The target is a bacterial DRTGG domain-containing protein.

Target sequence: MSLTLAEIKVILNANVLTSKFDANTVIGMAYSADLMSDVLSFSQTDSLLITGLVDKTVVRTAHVANIKAIVFARGKVPNKDTVALADEKNIPLMITNFSKYESCGRLYEKGLRNSYDAK

Starting nanobody, numbered sequentially along the chain: DVQLVESGGGLVQPGGSLRLSCAASGRTSDTYAMGWFRQAPGKEREFIGAILWEVGFTYYAVSEKGRFTISRDNSKNTLYLQMNSLRPEDTAVYYCAAADEIYDMADREQYDYWGQGTLVTVSS

A model of the two together, with the target as the first chain:
Amino acid sequence: MSLTLAEIKVILNANVLTSKFDANTVIGMAYSADLMSDVLSFSQTDSLLITGLVDKTVVRTAHVANIKAIVFARGKVPNKDTVALADEKNIPLMITNFSKYESCGRLYEKGLRNSYDAK
Amino acid sequence: DVQLVESGGGLVQPGGSLRLSCAASGRTSDTYAMGWFRQAPGKEREFIGAILWEVGFTYYAVSEKGRFTISRDNSKNTLYLQMNSLRPEDTAVYYCAAADEIYDMADREQYDYWGQGTLVTVSS
């Protein structure tokens, strides 16, 4: 099951941090990771990453891994340089007050799964 | 540099409300986040909440129980703290802070600019 970025923004009560944001982008799966090696190892094309990693390296890794969007969980904020890089790479960034656990749970409840957990 | 001036403090009875203001001036175009802290007598300065200035995303301390609301007015470069249902333990000097860069909105060490503070006393 998939969700659009517009739907994800509502579900997570999120704010968009990037100036580029295609609300109609379809997301087929989501996952969370707080280790850069896991970001890459568990990535799939056209996925959404939920993370506490705020360094611009996460955006570079997401670009290489073809991650479509990133959500930053409660209390973690990417700086201006990270947001600018994400705009350059066309990777929308969002931020939520939900914890990483709550964010994952809300999207999972709406049918947005990780491919490793499918069926 | 950014200058911050708090106002709106004073004496209020328990259960009352106050709205604090923080006027920002100087080189405010680079400000990424602004926040509120407070310091009660004999205690360390503690985080209340903050806002990412351009996007309006607000983040509050876990200990805050929904009595305080942060807002801003971009046209006036002014940050607000609406405090409701005030209690004697809310008595403190309230400080406005600003950061040009931040990774953790609750980390007072990441805020570069501070106001002088405004005293709030909650007493009958």
């Amino acid at each position: 099951m998939s969700l659009t970025l517009a739907e994800i923004k509502v579900i997570l009560n999120a704010n968009v941090l990037t100036s580029k944001f295609d609300a109609n982008t379809v997301i087929g799966m989501a996952y969370s990771a707080d280790l850069m090696s896991d970001v890459l190892s568990f990535s799939q094309t056209d996925s959404l990453l939920i993370t506490g990693l705020v360094d611009k390296t996460v955006v570079r890794t997401a670009h290489v891994a073809n991650i479509k969007a990133i959500v930053f969980a409660r209390g973690k904020v990417p700086n201006k340089d990270t947001v600018a890089l994400a705009d350059e790479k066309n990777i929308p960034l969002m931020i939520t007050n939900f914890s990483k656990y709550e964010s994952c749970g809300r999207l999972y409840e709406k049918g947005l799964r990780n491919s490793y957990d499918a069926k | 540099d950014v200058q911050l001036v708090e106002s709106g403090g004073g004496l209020v009875q328990p259960g009352g409300s106050l709205r604090l203001s923080c006027a920002a001036s100087g080189r405010t175009s680079d400000t990424y986040a602004m926040g509120w802290f407070r310091q009660a007598p004999g205690k360390e300065r503690e985080f209340i909440g903050a806002i990412l200035w351009e996007v309006g995303f607000t983040y509050y301390a876990v200990s805050e129980k929904g009595r305080f609301t942060i807002s801003r007015d971009n046209s006036k470069n002014t940050l607000y703290l609406q405090m409701n249902s005030l209690r004697p333990e809310d008595t403190a000097v309230y400080y406005c802070a600003a950061a040009d860069e931040i990774y953790d909105m609750a980390d007072r060490e990441q805020y570069d600019y501070w106001g002088q503070g405004t005293l709030v006393t909650v007493s009958s």

Every structure and binding effect described here is predicted by computation, and none has been measured in a laboratory.

## Candidate 1: Glu101 and Asp104

We begin in the binder's CDR3 loop, with asparagine in place of Glu101 and glutamate in place of Asp104. The modelled interface improves. Glu101 only grazes the target's Asn79, whereas Asn101 settles against target Asn79 and Lys80 and hydrogen-bonds to the Lys80 backbone. Glu104 forms a salt bridge with target Lys76, while binder Val55 loses a backbone hydrogen bond to target Asn15. This comparison cannot divide the credit, and both substitutions go forward.

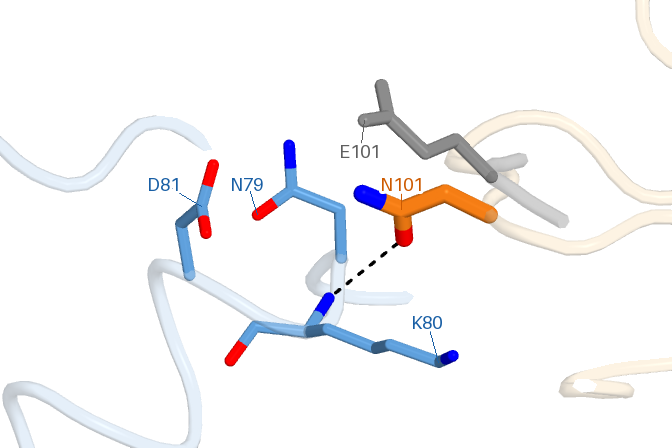
Asparagine (orange) in place of binder Glu101 (gray), with target Asn79, Lys80 and Asp81 in blue. These views use one predicted model apiece and draw its polar contacts as dashes; only those that persist from model to model count as bonds in the text.

## Candidate 2: Val55

In CDR2, threonine in place of Val55 ranks worse. Valine rests against the target's Asn15 and Leu17, but threonine merely brushes its Val16 and Leu17. The side chains are similar in shape, which suggests that trading a methyl for a hydroxyl suits this partly hydrophobic spot poorly. Valine stays.

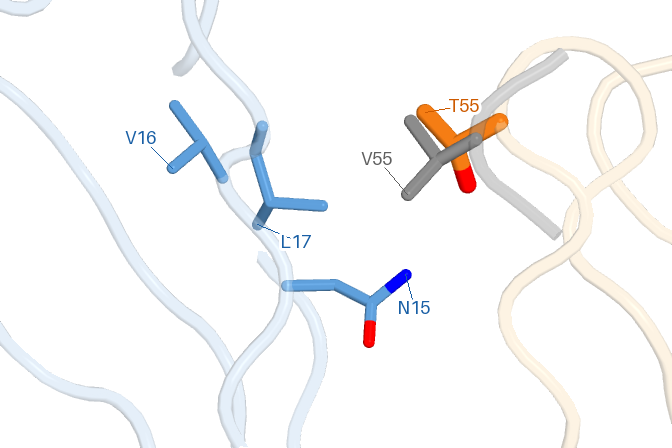
Threonine in place of binder Val55, beside target Asn15, Val16 and Leu17.

## Candidate 3: Tyr103

With proline in place of the binder's Tyr103, predicted affinity is lower. The main-chain hydrogen bond with target Val77 survives, but the contact with target Val54 goes, and binder Tyr59 leaves target Gly75. Proline probably lacks the reach, and may also constrain CDR3. It is dropped.

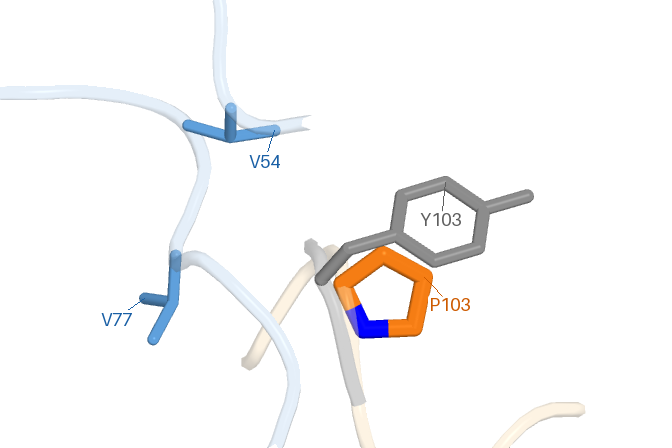
Proline in place of binder Tyr103, with target Val54 and Val77.

## Candidate 4: Asp30

Isoleucine in place of Asp30, in CDR1, is predicted to be harmless but brings no gain. Either residue makes a backbone hydrogen bond to target Lys80, so the side chain seems to matter little. The best design so far keeps aspartate.

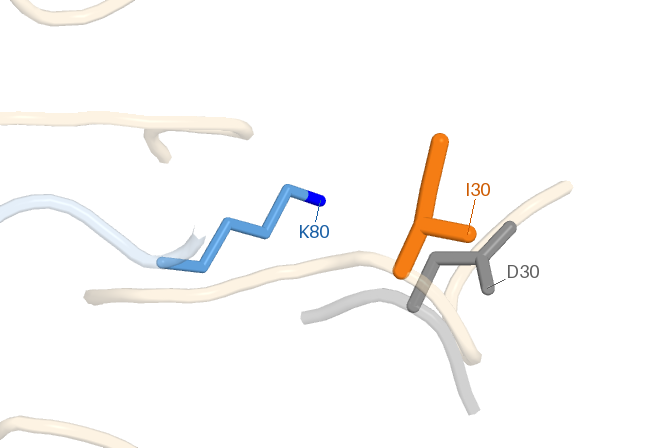
Isoleucine in place of binder Asp30, near target Lys80.

## Candidate 5: Tyr103

Now take glutamate in place of the binder's Tyr103. This candidate ranks better. Glutamate preserves the contact with target Val54 and the main-chain bond with target Val77, and adds packing and a hydrogen bond with target Asn79. A flexible polar side chain plausibly meets that amide more easily than the ring does in this version of the loop. Glu103 goes forward.

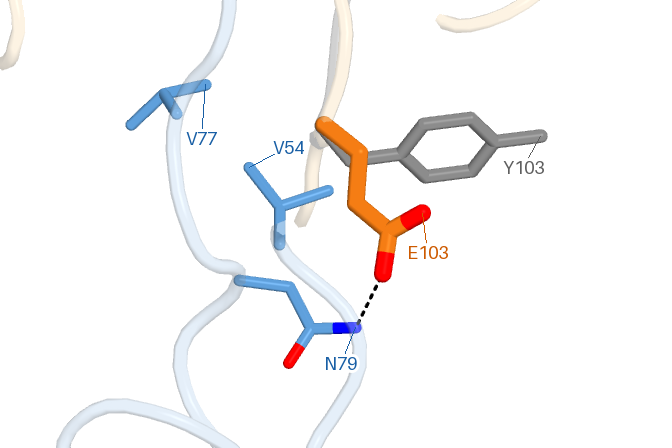
Glutamate in place of binder Tyr103, with target Val54, Val77 and Asn79.

## Candidate 6: Tyr32 and Asn101

Here we have aspartate in place of both Tyr32 in CDR1 and Asn101 in CDR3, and the modelled interface deteriorates sharply. Tyr32 lies against target Val77, Asn79 and Lys80 and hydrogen-bonds to the backbone of target Pro78. Asp32 holds only Lys80, albeit with a salt bridge. Asp101 loses its hold on Lys80 and scarcely reaches Asn79, against which binder Glu103 also stops packing.

New contacts from binder Ile102 to target Val77 and from binder Met105 to target Gly75 do not compensate. We cannot apportion the blame here, and neither substitution is kept.

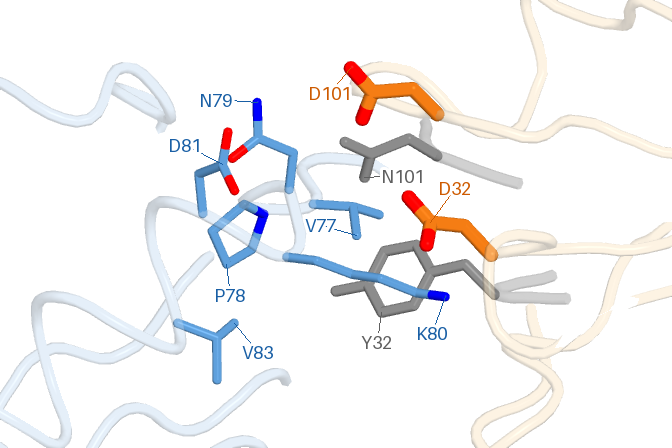
Aspartates in place of binder Tyr32 and Asn101, along target Val77 to Asp81.

## Candidate 7: Tyr32

Lysine in place of the binder's Tyr32 ranks far worse. The hydrogen bond to the backbone of target Pro78 remains, but the ring's packing against target Val77, Asn79 and Lys80 disappears. Binder Asn101 also lets go of Lys80, and binder Val55 of target Leu17. The inference is that the broad ring both covers the target and helps position other binder residues. Tyrosine stays.

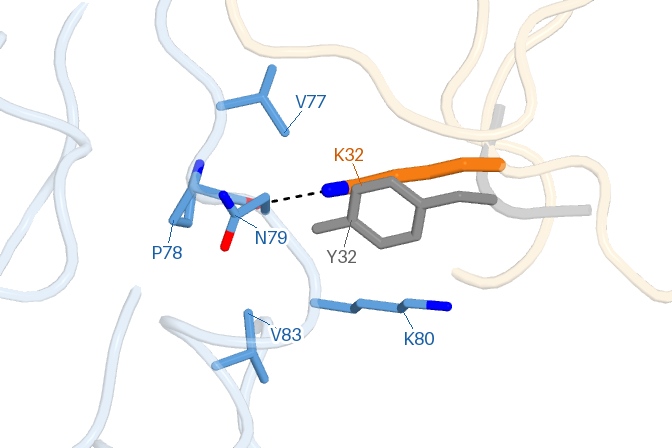
Lysine in place of binder Tyr32, with target Val77, Pro78, Asn79 and Lys80.

## Candidate 8: Glu104

Aspartate in place of Glu104 restores the starting CDR3 residue, and predicted affinity is higher. The salt bridge with target Lys76 dwindles to a faint contact, while binder Asn101 gains a hydrogen bond to target Asp81.

Surface salt bridges often contribute little because water competes for both charges, and the shorter residue may let the loop sit better. This also points to Asn101 as the likely source of the first candidate's gain. Asp104 joins Asn101 and Glu103 in the best design so far.

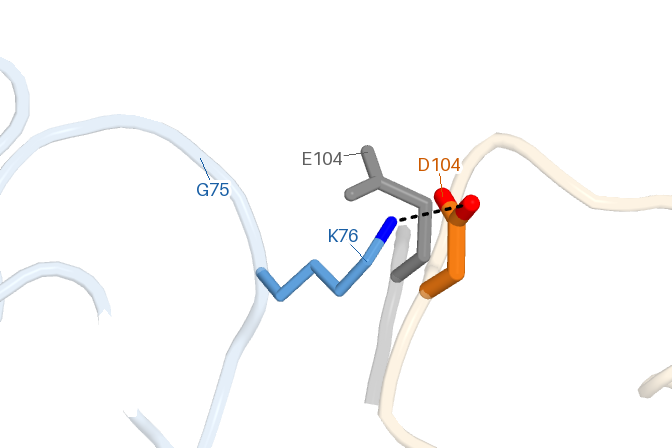
Aspartate in place of binder Glu104, near target Gly75 and Lys76.

## Candidate 9: Asp30

Glycine in place of the binder's Asp30 leaves predicted affinity essentially unchanged. The backbone hydrogen bond to target Lys80 persists with no side chain at all. Together with the isoleucine result, this suggests a position that contributes through its main chain. Aspartate is retained.

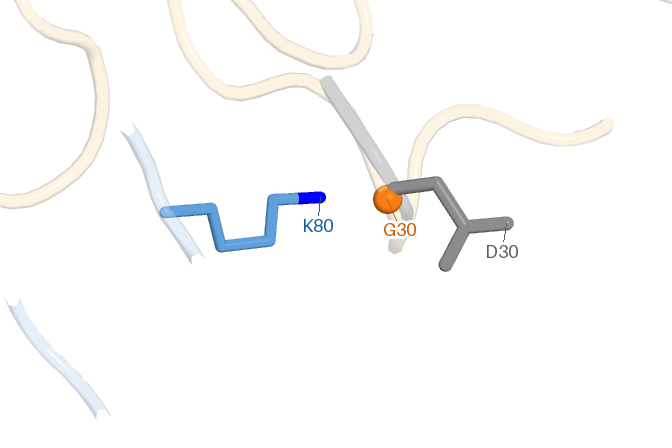
Glycine in place of binder Asp30, beside target Lys80.

## Candidate 10: Ile102

Tyrosine in place of Ile102, in CDR3, is predicted to be harmful. Isoleucine skims the target's Val77, Pro78 and Asn79, while tyrosine makes fuller contact with Val77. The contacts do not explain the decline, and isoleucine stays.

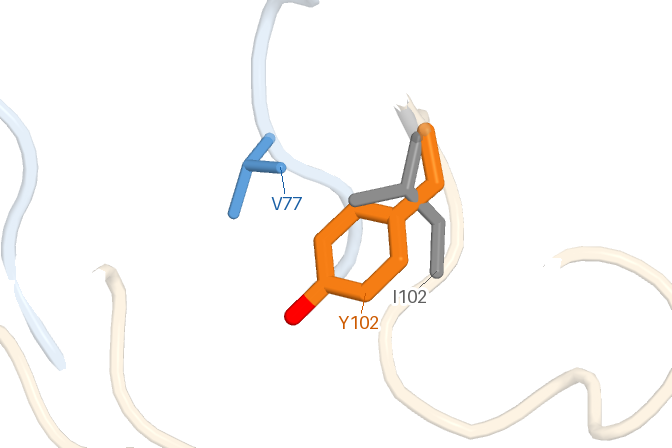
Tyrosine in place of binder Ile102, with target Val77.

## Candidate 11: Asn101 and Glu103

With aspartate in place of Asn101 and isoleucine in place of Glu103, the binder ranks about level with the best design so far. This time Asp101 keeps the packing against target Asn79 and Lys80 and the bond to the Lys80 backbone, losing only the bond to target Asp81. Ile103 gives up target Val54 and the hydrogen bond to Asn79, but still leans on Asn79 and pairs with the main chain of target Val77.

The retained contacts may be the important ones, although the substitutions could also offset each other. Neither goes forward.

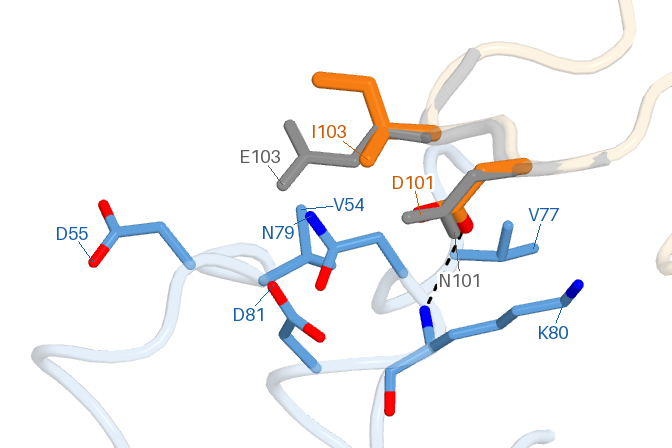
Aspartate in place of binder Asn101 and isoleucine in place of binder Glu103, with target Val54, Val77, Asn79, Lys80 and Asp81.

## Candidate 12: Phe57

Back in CDR2, tyrosine in place of Phe57 is predicted to be neutral. Both rings sit against the target's Asn15, Ile95 and Asn97. Tyrosine exchanges contact with target Thr96 for target Val77 and adds a hydrogen bond to Asn97, apparently an even trade. Phenylalanine remains.

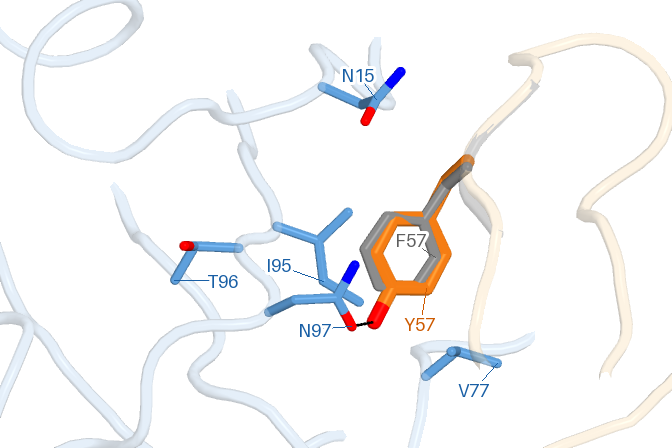
Tyrosine in place of binder Phe57, among target Asn15, Val77, Ile95, Thr96 and Asn97.

## Candidate 13: Phe57 and Tyr59

Next come leucine in place of Phe57 and isoleucine in place of Tyr59, both in CDR2. The modelled interface deteriorates. Of phenylalanine's partners, Leu57 keeps only target Ile95. Ile59 loses tyrosine's packing against target Arg74 and Gly75, and the binder's framework residue Tyr60 loses its backbone hydrogen bond to Arg74. Smaller aliphatic groups seem unable to cover what the rings cover, though their separate costs are unknown. Both are discarded.

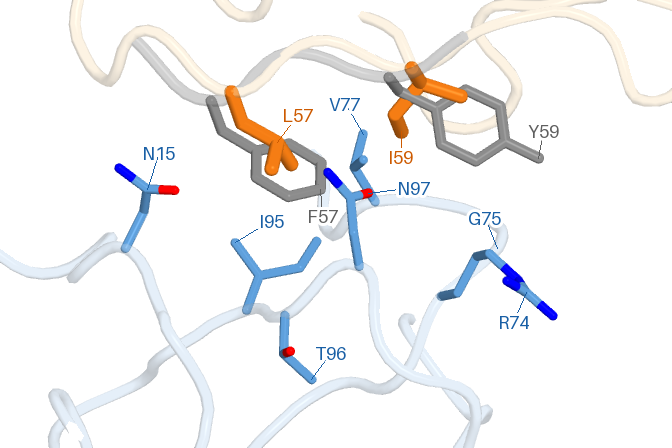
Leucine in place of binder Phe57 and isoleucine in place of binder Tyr59, with target Asn15, Arg74, Gly75, Ile95 and Asn97.

## Candidate 14: Phe57 and Asn101

When the binder has valine in place of Phe57 and aspartate in place of Asn101, predicted affinity is much lower. Val57 reaches the target's Asn15 and Ile95 but not its Thr96 or Asn97, and Asp101 loses the bond to target Asp81. Binder Val55 also slips off Asn15, and binder Tyr60 loses its bond to target Arg74.

Since Asp101 is tolerated alongside Ile103, the missing ring is the likelier cause, but valine is not tested alone. Neither substitution is kept.

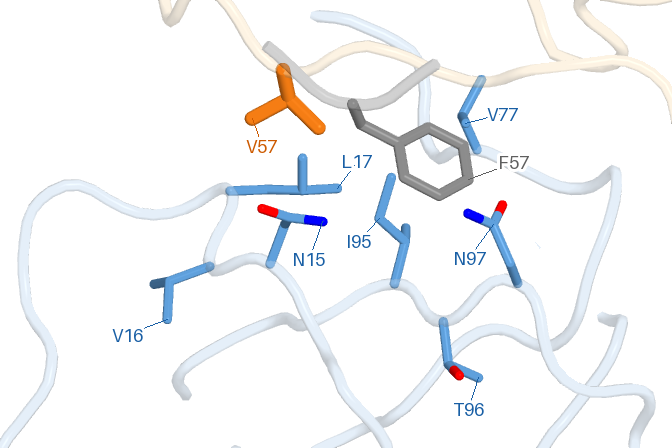
Valine in place of binder Phe57, with target Asn15, Ile95, Thr96 and Asn97.

## Candidate 15: Asp104

Tyrosine in place of the binder's Asp104 ranks worse. The ring lies against target Lys76, which aspartate hardly reaches, but binder Tyr60 loses its backbone bond to target Arg74. As with glutamate, a larger residue engages Lys76 and fares less well, perhaps because it disturbs the fit elsewhere. Aspartate stays.

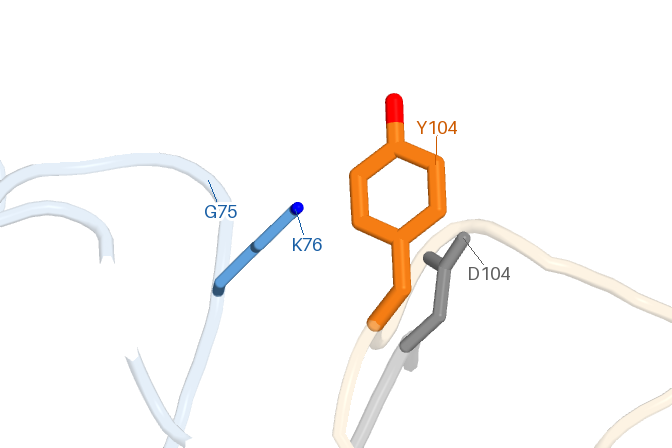
Tyrosine in place of binder Asp104, beside target Gly75 and Lys76.

## Candidate 16: Val55 and Phe57

In CDR2, tryptophan in place of Val55 together with glutamine in place of Phe57 is predicted to be harmful. Trp55 keeps the contacts with target Asn15 and Leu17 and hydrogen-bonds to the backbone of target Val16. Gln57 hydrogen-bonds to target Asn15 and Asn97, but its packing shrinks to target Ile95. Binder Tyr59 also trades target Arg74 for Val77.

The new polar bonds may not repay the lost aromatic surface, or tryptophan's bulk may carry its own cost. The pair is dropped.

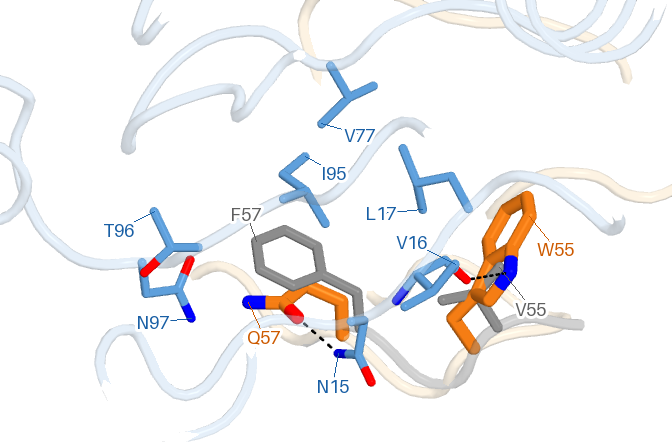
Tryptophan in place of binder Val55 and glutamine in place of binder Phe57, with target Asn15 to Leu17 and Ile95 to Asn97.

## Candidate 17: Asn101

With leucine in place of the binder's Asn101, the modelled interface deteriorates greatly. Leucine still meets target Asn79, but loses the packing against target Lys80 and the hydrogen bonds to its backbone and to target Asp81. Nearby, binder Asp100 loses its backbone bond to Lys80, and binder Glu103 its packing against Asn79. Leucine is roughly asparagine's shape, so the missing polar group probably matters for seating CDR3. Asparagine stays.

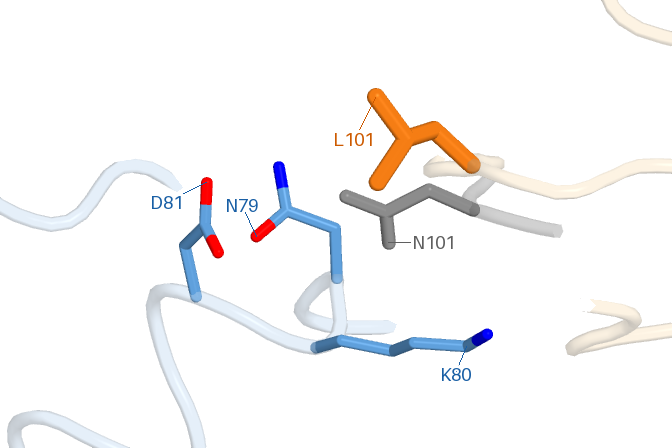
Leucine in place of binder Asn101, with target Asn79, Lys80 and Asp81.

## What this target wants

The best design overall is candidate 8, which ranks far better than the start and has a confidently predicted interface. It carries asparagine in place of Glu101 and glutamate in place of Tyr103.

Final sequence: DVQLVESGGGLVQPGGSLRLSCAASGRTSDTYAMGWFRQAPGKEREFIGAILWEVGFTYYAVSEKGRFTISRDNSKNTLYLQMNSLRPEDTAVYYCAAADNIEDMADREQYDYWGQGTLVTVSS

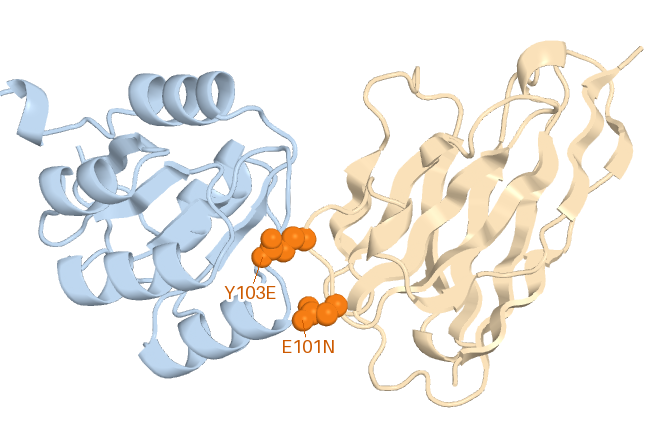
The final complex, with the target in pale blue, the binder in pale orange and its substituted side chains, Asn101 and Glu103, as orange spheres.

The predictions favor a binder that holds the target's Val77 to Asp81 stretch with both CDR1 and CDR3. That means tyrosine at binder position 32 and a short polar residue at 101, preferably asparagine. At 103, they favor main-chain pairing with target Val77 and a side chain that reaches target Asn79. Glutamate does this, and isoleucine is tolerated alongside Asp101.

In CDR2, the predictions favor valine at 55, against target Asn15 and Leu17, and phenylalanine or tyrosine at 57, across target Asn15, Ile95 and Asn97. Binder Tyr59, against target Arg74 and Gly75, looks worth keeping, although it is never changed alone. Elsewhere in the binder, position 30 is permissive, while 102 and 104 do best with isoleucine and aspartate among the residues tried.

They argue against removing the binder's rings at 32 or 57, and against leucine at 101, proline at 103 or tyrosine at 102 or 104. On this surface, an added salt bridge or hydrogen bond is no guarantee of higher predicted affinity, especially when it comes with a loss of existing packing.